# Side-chain requirements of a nanobody directed at a DUF2007 protein

The starting design is a 122-residue nanobody (VHH) that lies across a helix and the neighbouring strand of its target, a DUF2007 domain-containing protein from Bacteroidota.

Target sequence, possibly a single domain of the protein: MEGWTCIFTTNHLHEAELIKGMLEEHQIMAITVNKQDSVYLIGEVELYVQVDEAFLAMQIINKLNRE

Starting nanobody: QVQLVESGGGVVQAGGSLRLSCAASGSLFSLLNMAWYRQAPGNVRRLVAAIFPDGGATNYEDSVRGRFTISRDNAENTVSLQMNSLKPEDTAIYYCNVMAWNRGTGFFDESWGQGTQVTVSS

Predicted complex (target, then binder):
């Protein structure tokens, strides 16, 4: 995807969707791409953000996950 | 943890050029999201340029686009910022930053260099 970069991957769809929701609450659009097989769940889920927001997104993720 | 050491700062006349270098030690360098930030006196630290692992995608702050070029050398574990057509407004402390996804913790491991001063005189 032009203008987008993958900031992390996970084997757990719910983890990617949770982080997507957190970013959207902070006005950062995020796209999950589920590359897992639907039967065996082999593969990865990728989270993409716009290139110009990627470092801000990563900082937000760190701040919100620090408990 | 990735340790970062910046170099290449100094004093230069407006219109001149400088090349900053950031050496990274430790982890898998080729997987690191790397950036240069800068902080002018009395201001917050702001992103200047970023470079990403996949194909070396890059991003720049609007005020430096076309004048600054970020690049990485995975064999030498360095990221560089070539700064051309420097203006007095570019005067700041420049910091190297790394963000690396840590699947085990669910955080990005963040590291900062100590900073290198760039001063552009008119």
């Amino acid at each position: 995807m032009e203008g987008w970069t993958c900031i992390f991957t996970t084997n757990h769809l719910h983890e990617a969707e949770l982080i997507k929701g957190m970013l959207e609450e902070h006005q950062i659009m995020a796209i999950t791409v589920n590359k897992q097989d639907s039967v065996y769940l082999i593969g990865e889920v990728e989270l993409y953000v716009q290139v110009d927001e990627a470092f801000l997104a990563m900082q937000i993720i760190n701040k919100l996950n620090r408990e | 943890q990735v340790q970062l050491v910046e170099s290449g700062g100094g004093v230069v006349q407006a219109g001149g050029s400088l090349r900053l270098s950031c050496a990274a030690s430790g982890s898998l360098f080729s997987l690191l999201n790397m950036a240069w930030y800068r902080q002018a006196p009395g201001n917050v630290r702001r992103l200047v340029a970023a470079i990403f692992p996949d194909g070396g995608a890059t991003n720049y702050e609007d005020s430096v686009r076309g004048r600054f070029t970020i690049s990485r050398d995975n064999a030498e574990n360095t990221v560089s910022l070539q700064m051309n057509s420097l203006k007095p407004e570019d005067t700041a402390i420049y910091y190297c930053n790394v963000m690396a996804w840590n699947r085990g913790t669910g955080f990005f491991d963040e590291s900062w260099g100590q900073g290198t001063q760039v001063t552009v005189s008119s």

Residues are numbered sequentially along each chain, without an antibody numbering scheme. All structures and shifts in binding described here are computed predictions, and none has been observed experimentally.

Target Phe55, on the helix, is surrounded by binder Asn33, Ala35, Tyr37, Ala50, Phe52 and Met99. Further along, Phe107 and Phe108 of the binder's CDR3 cover the surface around target Asn62, while Trp101 and Arg103 from the same loop reach the target strand at Phe8 and Thr9. Each round makes a change to the parent, the best design up to that point.

## 1. Thr58→Phe

With Thr58→Phe in CDR2, predicted binding comes out far weaker than for the parent. The threonine only grazes target Val51, yet with phenylalanine the binder cannot be placed reliably. So slight a contact does not explain the loss, although a bulky ring may disturb the local shape of CDR2.

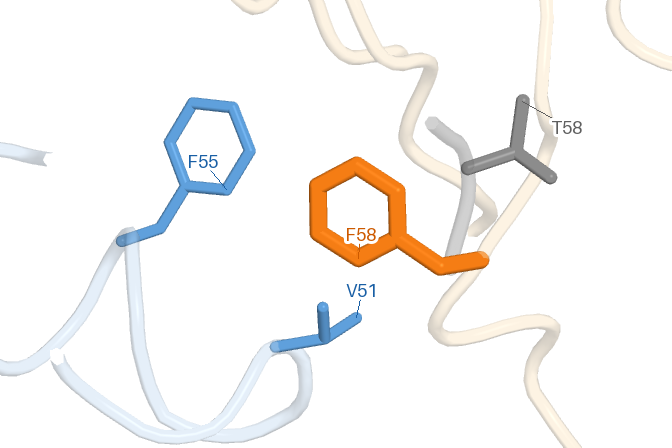
Thr58→Phe beside target Val51 and Phe55, with the old side chain gray, the new one orange and target residues blue. Only one of the repeated predictions is pictured each time, with dashes for its possible hydrogen bonds; the discussion ignores those that don't recur across predictions.

## 2. Arg103→Ile

With Arg103→Ile in CDR3, the modelled hold on the target loosens greatly. Arginine makes a hydrogen bond to target Thr9 and a salt bridge with Glu44, whereas the variant has no dependable binding mode. Isoleucine can form neither interaction, and its short, branched shape may also be awkward in this loop.

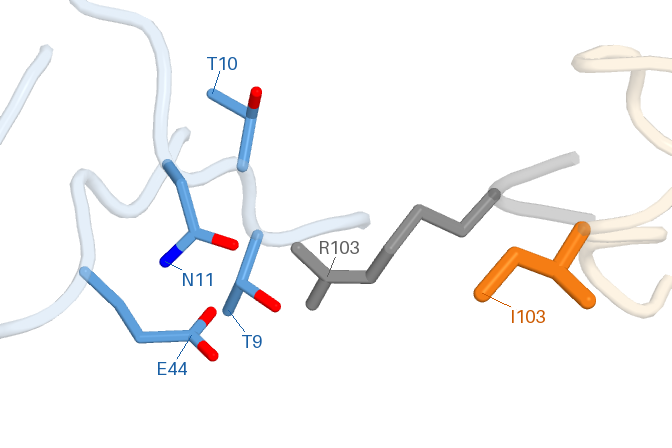
Arg103→Ile, overlaid on the parent's pose, with target Thr9, Thr10, Asn11 and Glu44.

## 3. Met34→Val

The Met34→Val variant is predicted to bind more tightly and becomes the parent. Both residues at this CDR1 position merely brush target Phe55, but framework Leu47 of the binder now rests against that ring. The benefit is therefore probably indirect, perhaps a small adjustment of the surface that receives Phe55.

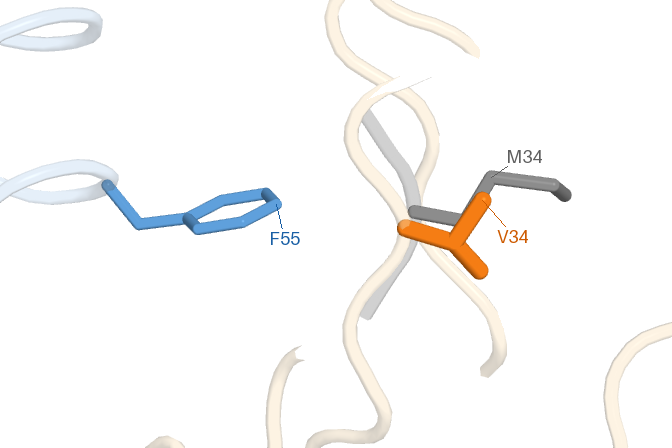
Met34→Val near target Phe55.

## 4. Phe52→Ile

Computed binding after Phe52→Ile deteriorates sharply. In the parent, this CDR2 ring lies against target Thr5, Val51, Ala54 and Phe55; with isoleucine, the arrangement of the complex becomes uncertain. Hydrophobic character alone is evidently insufficient, and branching close to the backbone may fit this space poorly.

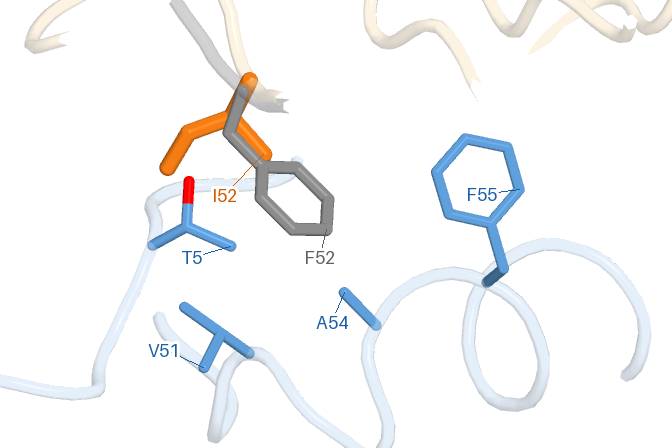
Phe52→Ile, superimposed on the parent's pose, with target Thr5, Val51, Ala54 and Phe55.

## 5. Trp101→Ile

Trp101→Ile in CDR3 greatly diminishes predicted affinity. The tryptophan leans on target Phe8 and, in this parent, hydrogen-bonds to the backbone of Thr9. No convincing complex emerges with isoleucine, plausibly because it offers neither a broad aromatic face nor a side-chain hydrogen-bond donor.

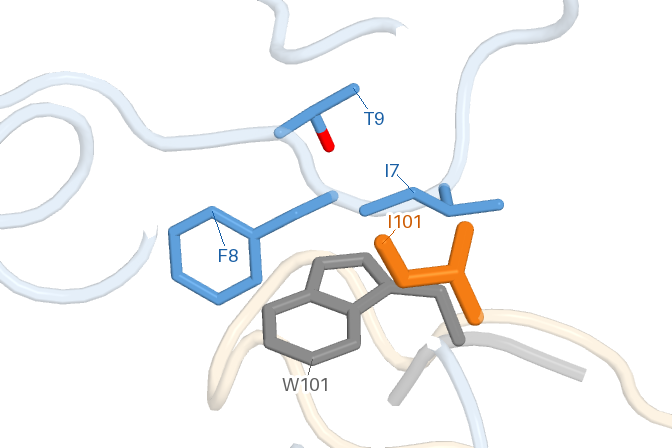
Trp101→Ile beside target Ile7, Phe8 and Thr9.

## 6. Phe108→Tyr

Phe108→Tyr yields a binder expected to grip far less firmly than the parent. The phenylalanine nestles among target Ile7, Met58, Ile61 and Asn62, with a backbone hydrogen bond to Asn62, while the variant's position on the target is unresolved. Tyrosine adds only a hydroxyl, which suggests that this largely nonpolar site accepts extra polarity or length poorly.

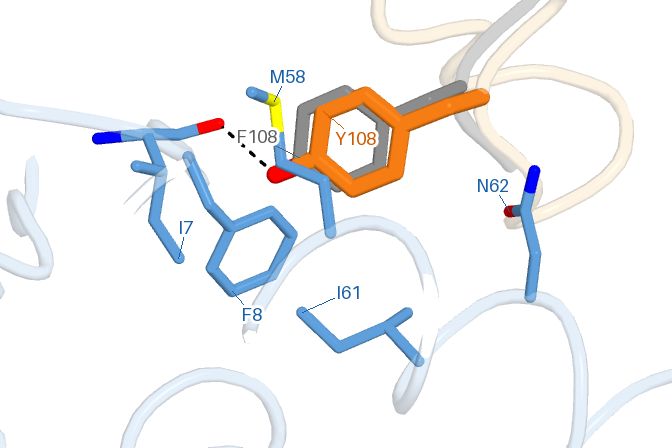
Phe108→Tyr among target Ile7, Phe8, Met58, Ile61 and Asn62.

## 7. Trp101→Thr

With Trp101→Thr, computed binding comes out much weaker than for the parent. No reliable arrangement replaces the one in which tryptophan meets target Phe8 and the Thr9 backbone. A small polar residue thus fares as poorly as isoleucine, pointing to a need for the size and reach of the indole ring.

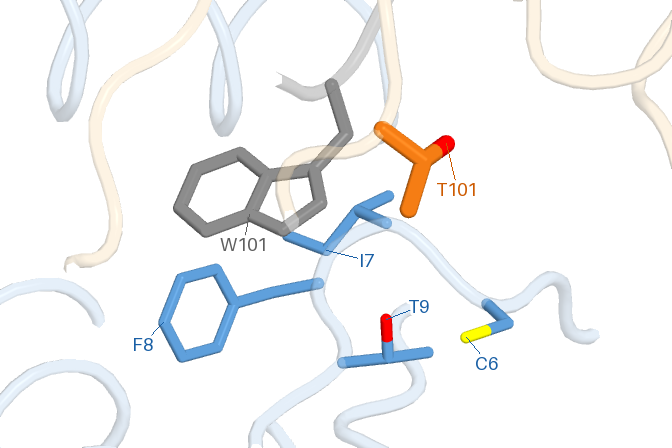
Trp101→Thr with target Cys6, Ile7, Phe8 and Thr9.

## 8. Asn33→Ser

With Asn33→Ser in CDR1, the predicted hold loosens markedly. Asparagine contacts target Phe55 and Met58, but serine retains only Phe55, and binder Leu47 also loses touch with that ring. Although still polar, serine appears too short to fill this part of the interface.

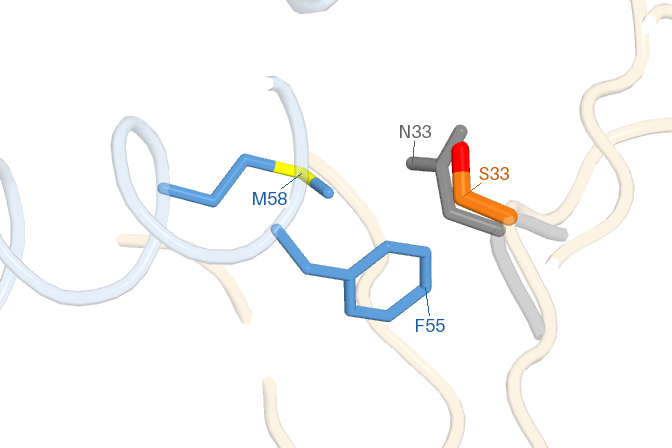
Asn33→Ser beside target Phe55 and Met58.

## 9. Phe52→Ala

The Phe52→Ala variant is modelled as the tighter binder, and the change is carried forward with Val34. Alanine gives up the ring's packing against target Thr5, Val51, Ala54 and Phe55, keeping just a glancing contact with Thr5. Binder Asn33, however, now settles against Thr5 and hydrogen-bonds both to it and to the backbone of target Cys6.

In exchange, Asn33 leaves target Met58, binder Leu47 leaves Phe55, and binder Trp101 loses its bond to the Thr9 backbone. A reasonable inference is that alanine frees room for Asn33 to engage the strand, which the bulkier isoleucine may not allow.

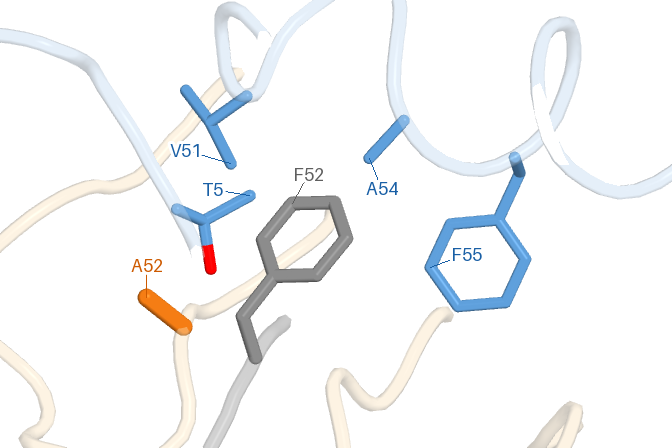
Phe52→Ala with target Thr5, Val51, Ala54 and Phe55.

## 10. Phe108→Tyr

After Phe108→Tyr, now made in the Ala52 parent, predicted binding again deteriorates severely. Tyrosine keeps the contacts with target Met58, Ile61 and Asn62, but trades packing against Ile7 and Phe8 for a hydrogen bond to the Ile7 backbone. The binder shifts, so that its Asn33 loses the bond to target Cys6 and its Ala50 parts from Phe55. Satisfying the hydroxyl seems to cost more than the new bond returns.

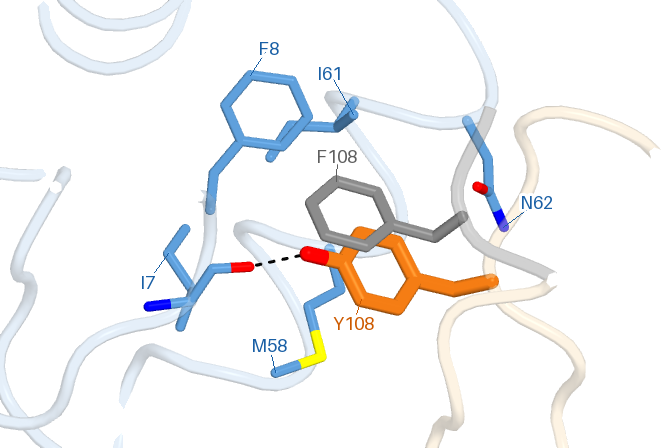
Phe108→Tyr with target Ile7, Phe8, Met58, Ile61 and Asn62.

## 11. Thr58→Pro

Thr58→Pro is predicted to diminish affinity greatly. Threonine's faint contact with target Val51 disappears, and the adjacent binder Ala57 comes away from target Gly3 and Val51. Proline restricts the backbone and lacks an amide hydrogen, so this result, like that for phenylalanine, suggests that Thr58 helps position its neighbours.

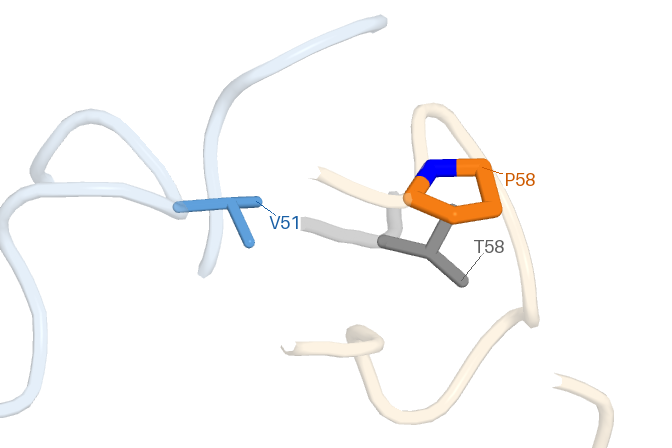
Thr58→Pro near target Val51.

## 12. Asn33→Lys

Asn33→Lys yields a binder whose modelled grip is far less firm than the parent's. Asparagine fits against target Thr5 and Phe55 and bonds to Thr5 and the Cys6 backbone; the lysine variant finds no well-defined placement. Lysine is probably too long for this space, and its charged amine cannot both donate and accept hydrogen bonds as an amide does.

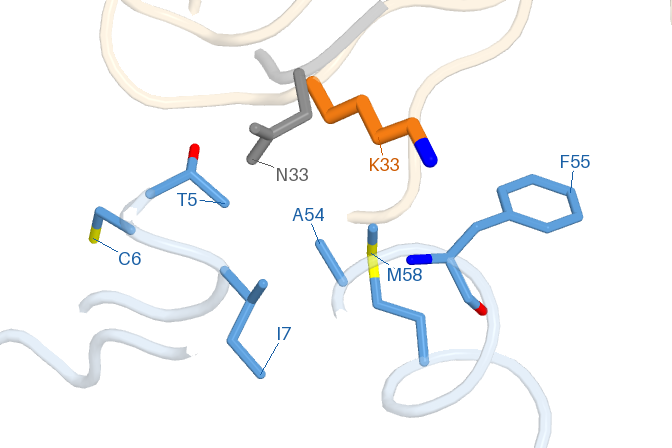
Asn33→Lys among target Thr5, Cys6, Ile7, Ala54, Phe55 and Met58.

## 13. Phe107→Arg

With Phe107→Arg, predicted binding comes out far weaker than for the parent. The ring lies along target Asn62, Asn65 and Arg66, and its replacement leaves the binding geometry in doubt. Even polar residues can offer a packing surface to a flat ring, and arginine may additionally be repelled by Arg66.

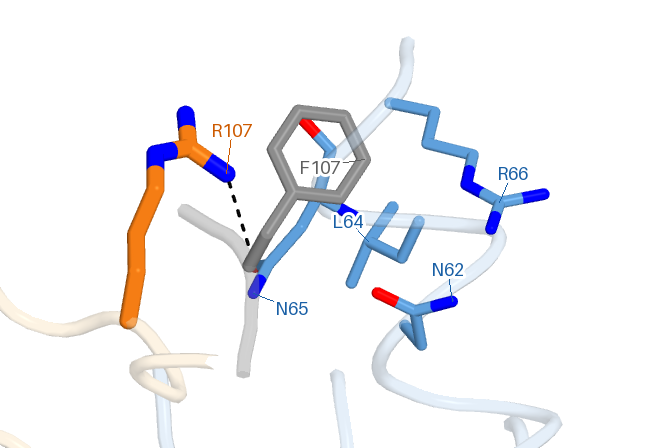
Phe107→Arg beside target Asn62, Leu64, Asn65 and Arg66.

## 14. Arg103→Met

With Arg103→Met, the computed hold is essentially unchanged, and the parent is retained. Here arginine only skims target Thr9, Thr10 and Asn11. Methionine instead rests against target His12, while binder Asn97 loses contact with Phe55. A long, flexible side chain may matter more than charge, although the comparison with isoleucine involves different parents.

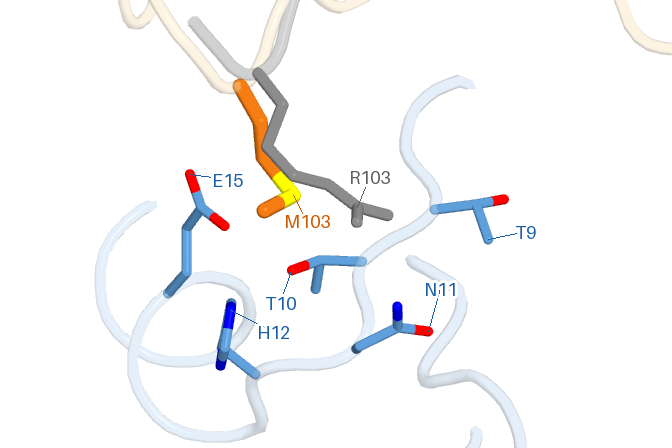
Arg103→Met with target Thr9, Thr10, Asn11, His12 and Glu15.

## 15. Phe108→Leu

The Phe108→Leu variant is expected to bind much more loosely than the parent. Phenylalanine spans target Ile7 and Phe8 on the strand and Met58, Ile61 and Asn62 on the helix, whereas leucine gives no trustworthy complex. The smaller, nonplanar side chain presumably cannot bridge the two surfaces.

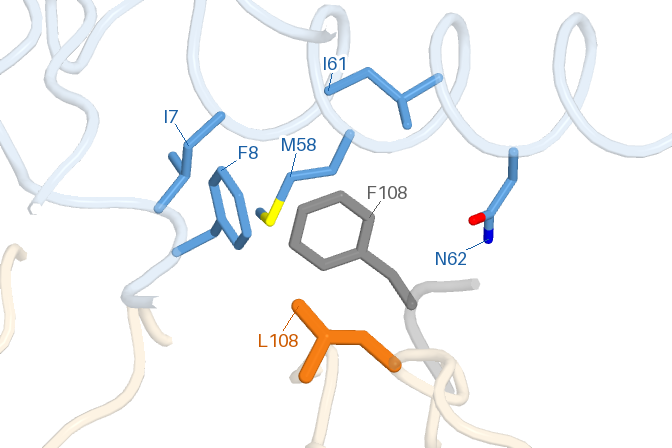
Phe108→Leu, overlaid on the parent's pose, with target Ile7, Phe8, Met58, Ile61 and Asn62.

## 16. Asn59→Ser

Predicted binding after Asn59→Ser in CDR2 improves, and the change is kept. In the parent, asparagine sits against target Asp52, while serine meets both Val51 and Asp52. The shorter side chain may let this stretch of the binder approach more closely while remaining compatible with an acidic neighbour.

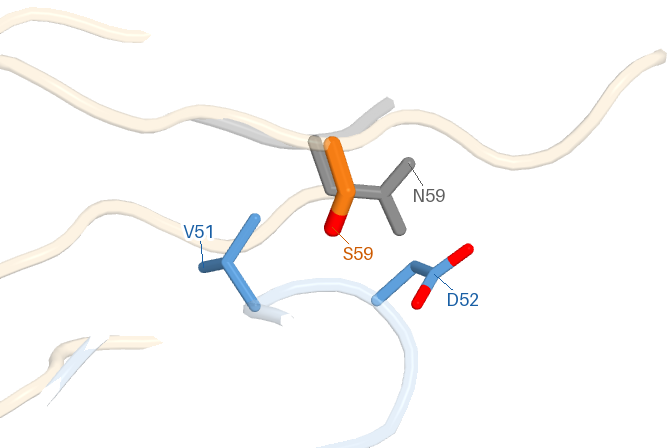
Asn59→Ser beside target Val51 and Asp52.

## The resulting design and the preferences of the target

The best design carries Met34→Val/Phe52→Ala/Asn59→Ser. It is predicted to bind far better than the starting nanobody, and its interface is modelled with confidence.

Final sequence: QVQLVESGGGVVQAGGSLRLSCAASGSLFSLLNVAWYRQAPGNVRRLVAAIAPDGGATSYEDSVRGRFTISRDNAENTVSLQMNSLKPEDTAIYYCNVMAWNRGTGFFDESWGQGTQVTVSS

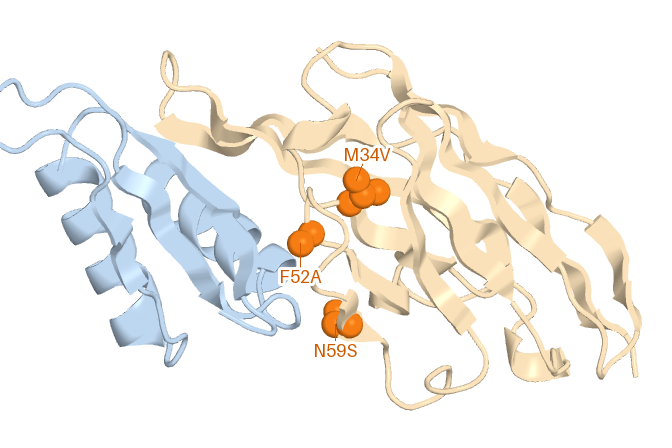
The whole final complex, with the target pale blue, the binder pale orange and the side chains that differ from the start as orange spheres.

The predictions favor a binder that engages helix and strand together through aromatic residues in CDR3. Trp101 meets target Phe8, Phe107 covers Asn62, Asn65 and Arg66, and Phe108 fills the largely nonpolar site between strand and helix. Binder Ala35, Ala50, Asn97 and Met99 surround target Phe55, and binder Tyr37 hydrogen-bonds to Gln59, although these positions remain untested.

Near target Thr5 and Cys6, the favored arrangement is an amide at binder position 33 with a small alanine at 52. Valine at 34 and threonine at 58 appear to give indirect support, and serine at 59 suits target Val51 and Asp52. Position 103 accepts arginine or methionine, with arginine in the final design bonding to target Thr9 and Asn11 and pairing with Glu44.

The predictions disfavor isoleucine or threonine at binder position 101, arginine at 107, and either a hydroxyl or loss of the ring at 108. They also argue against serine or lysine at 33, isoleucine at 52 or 103, and phenylalanine or proline at 58.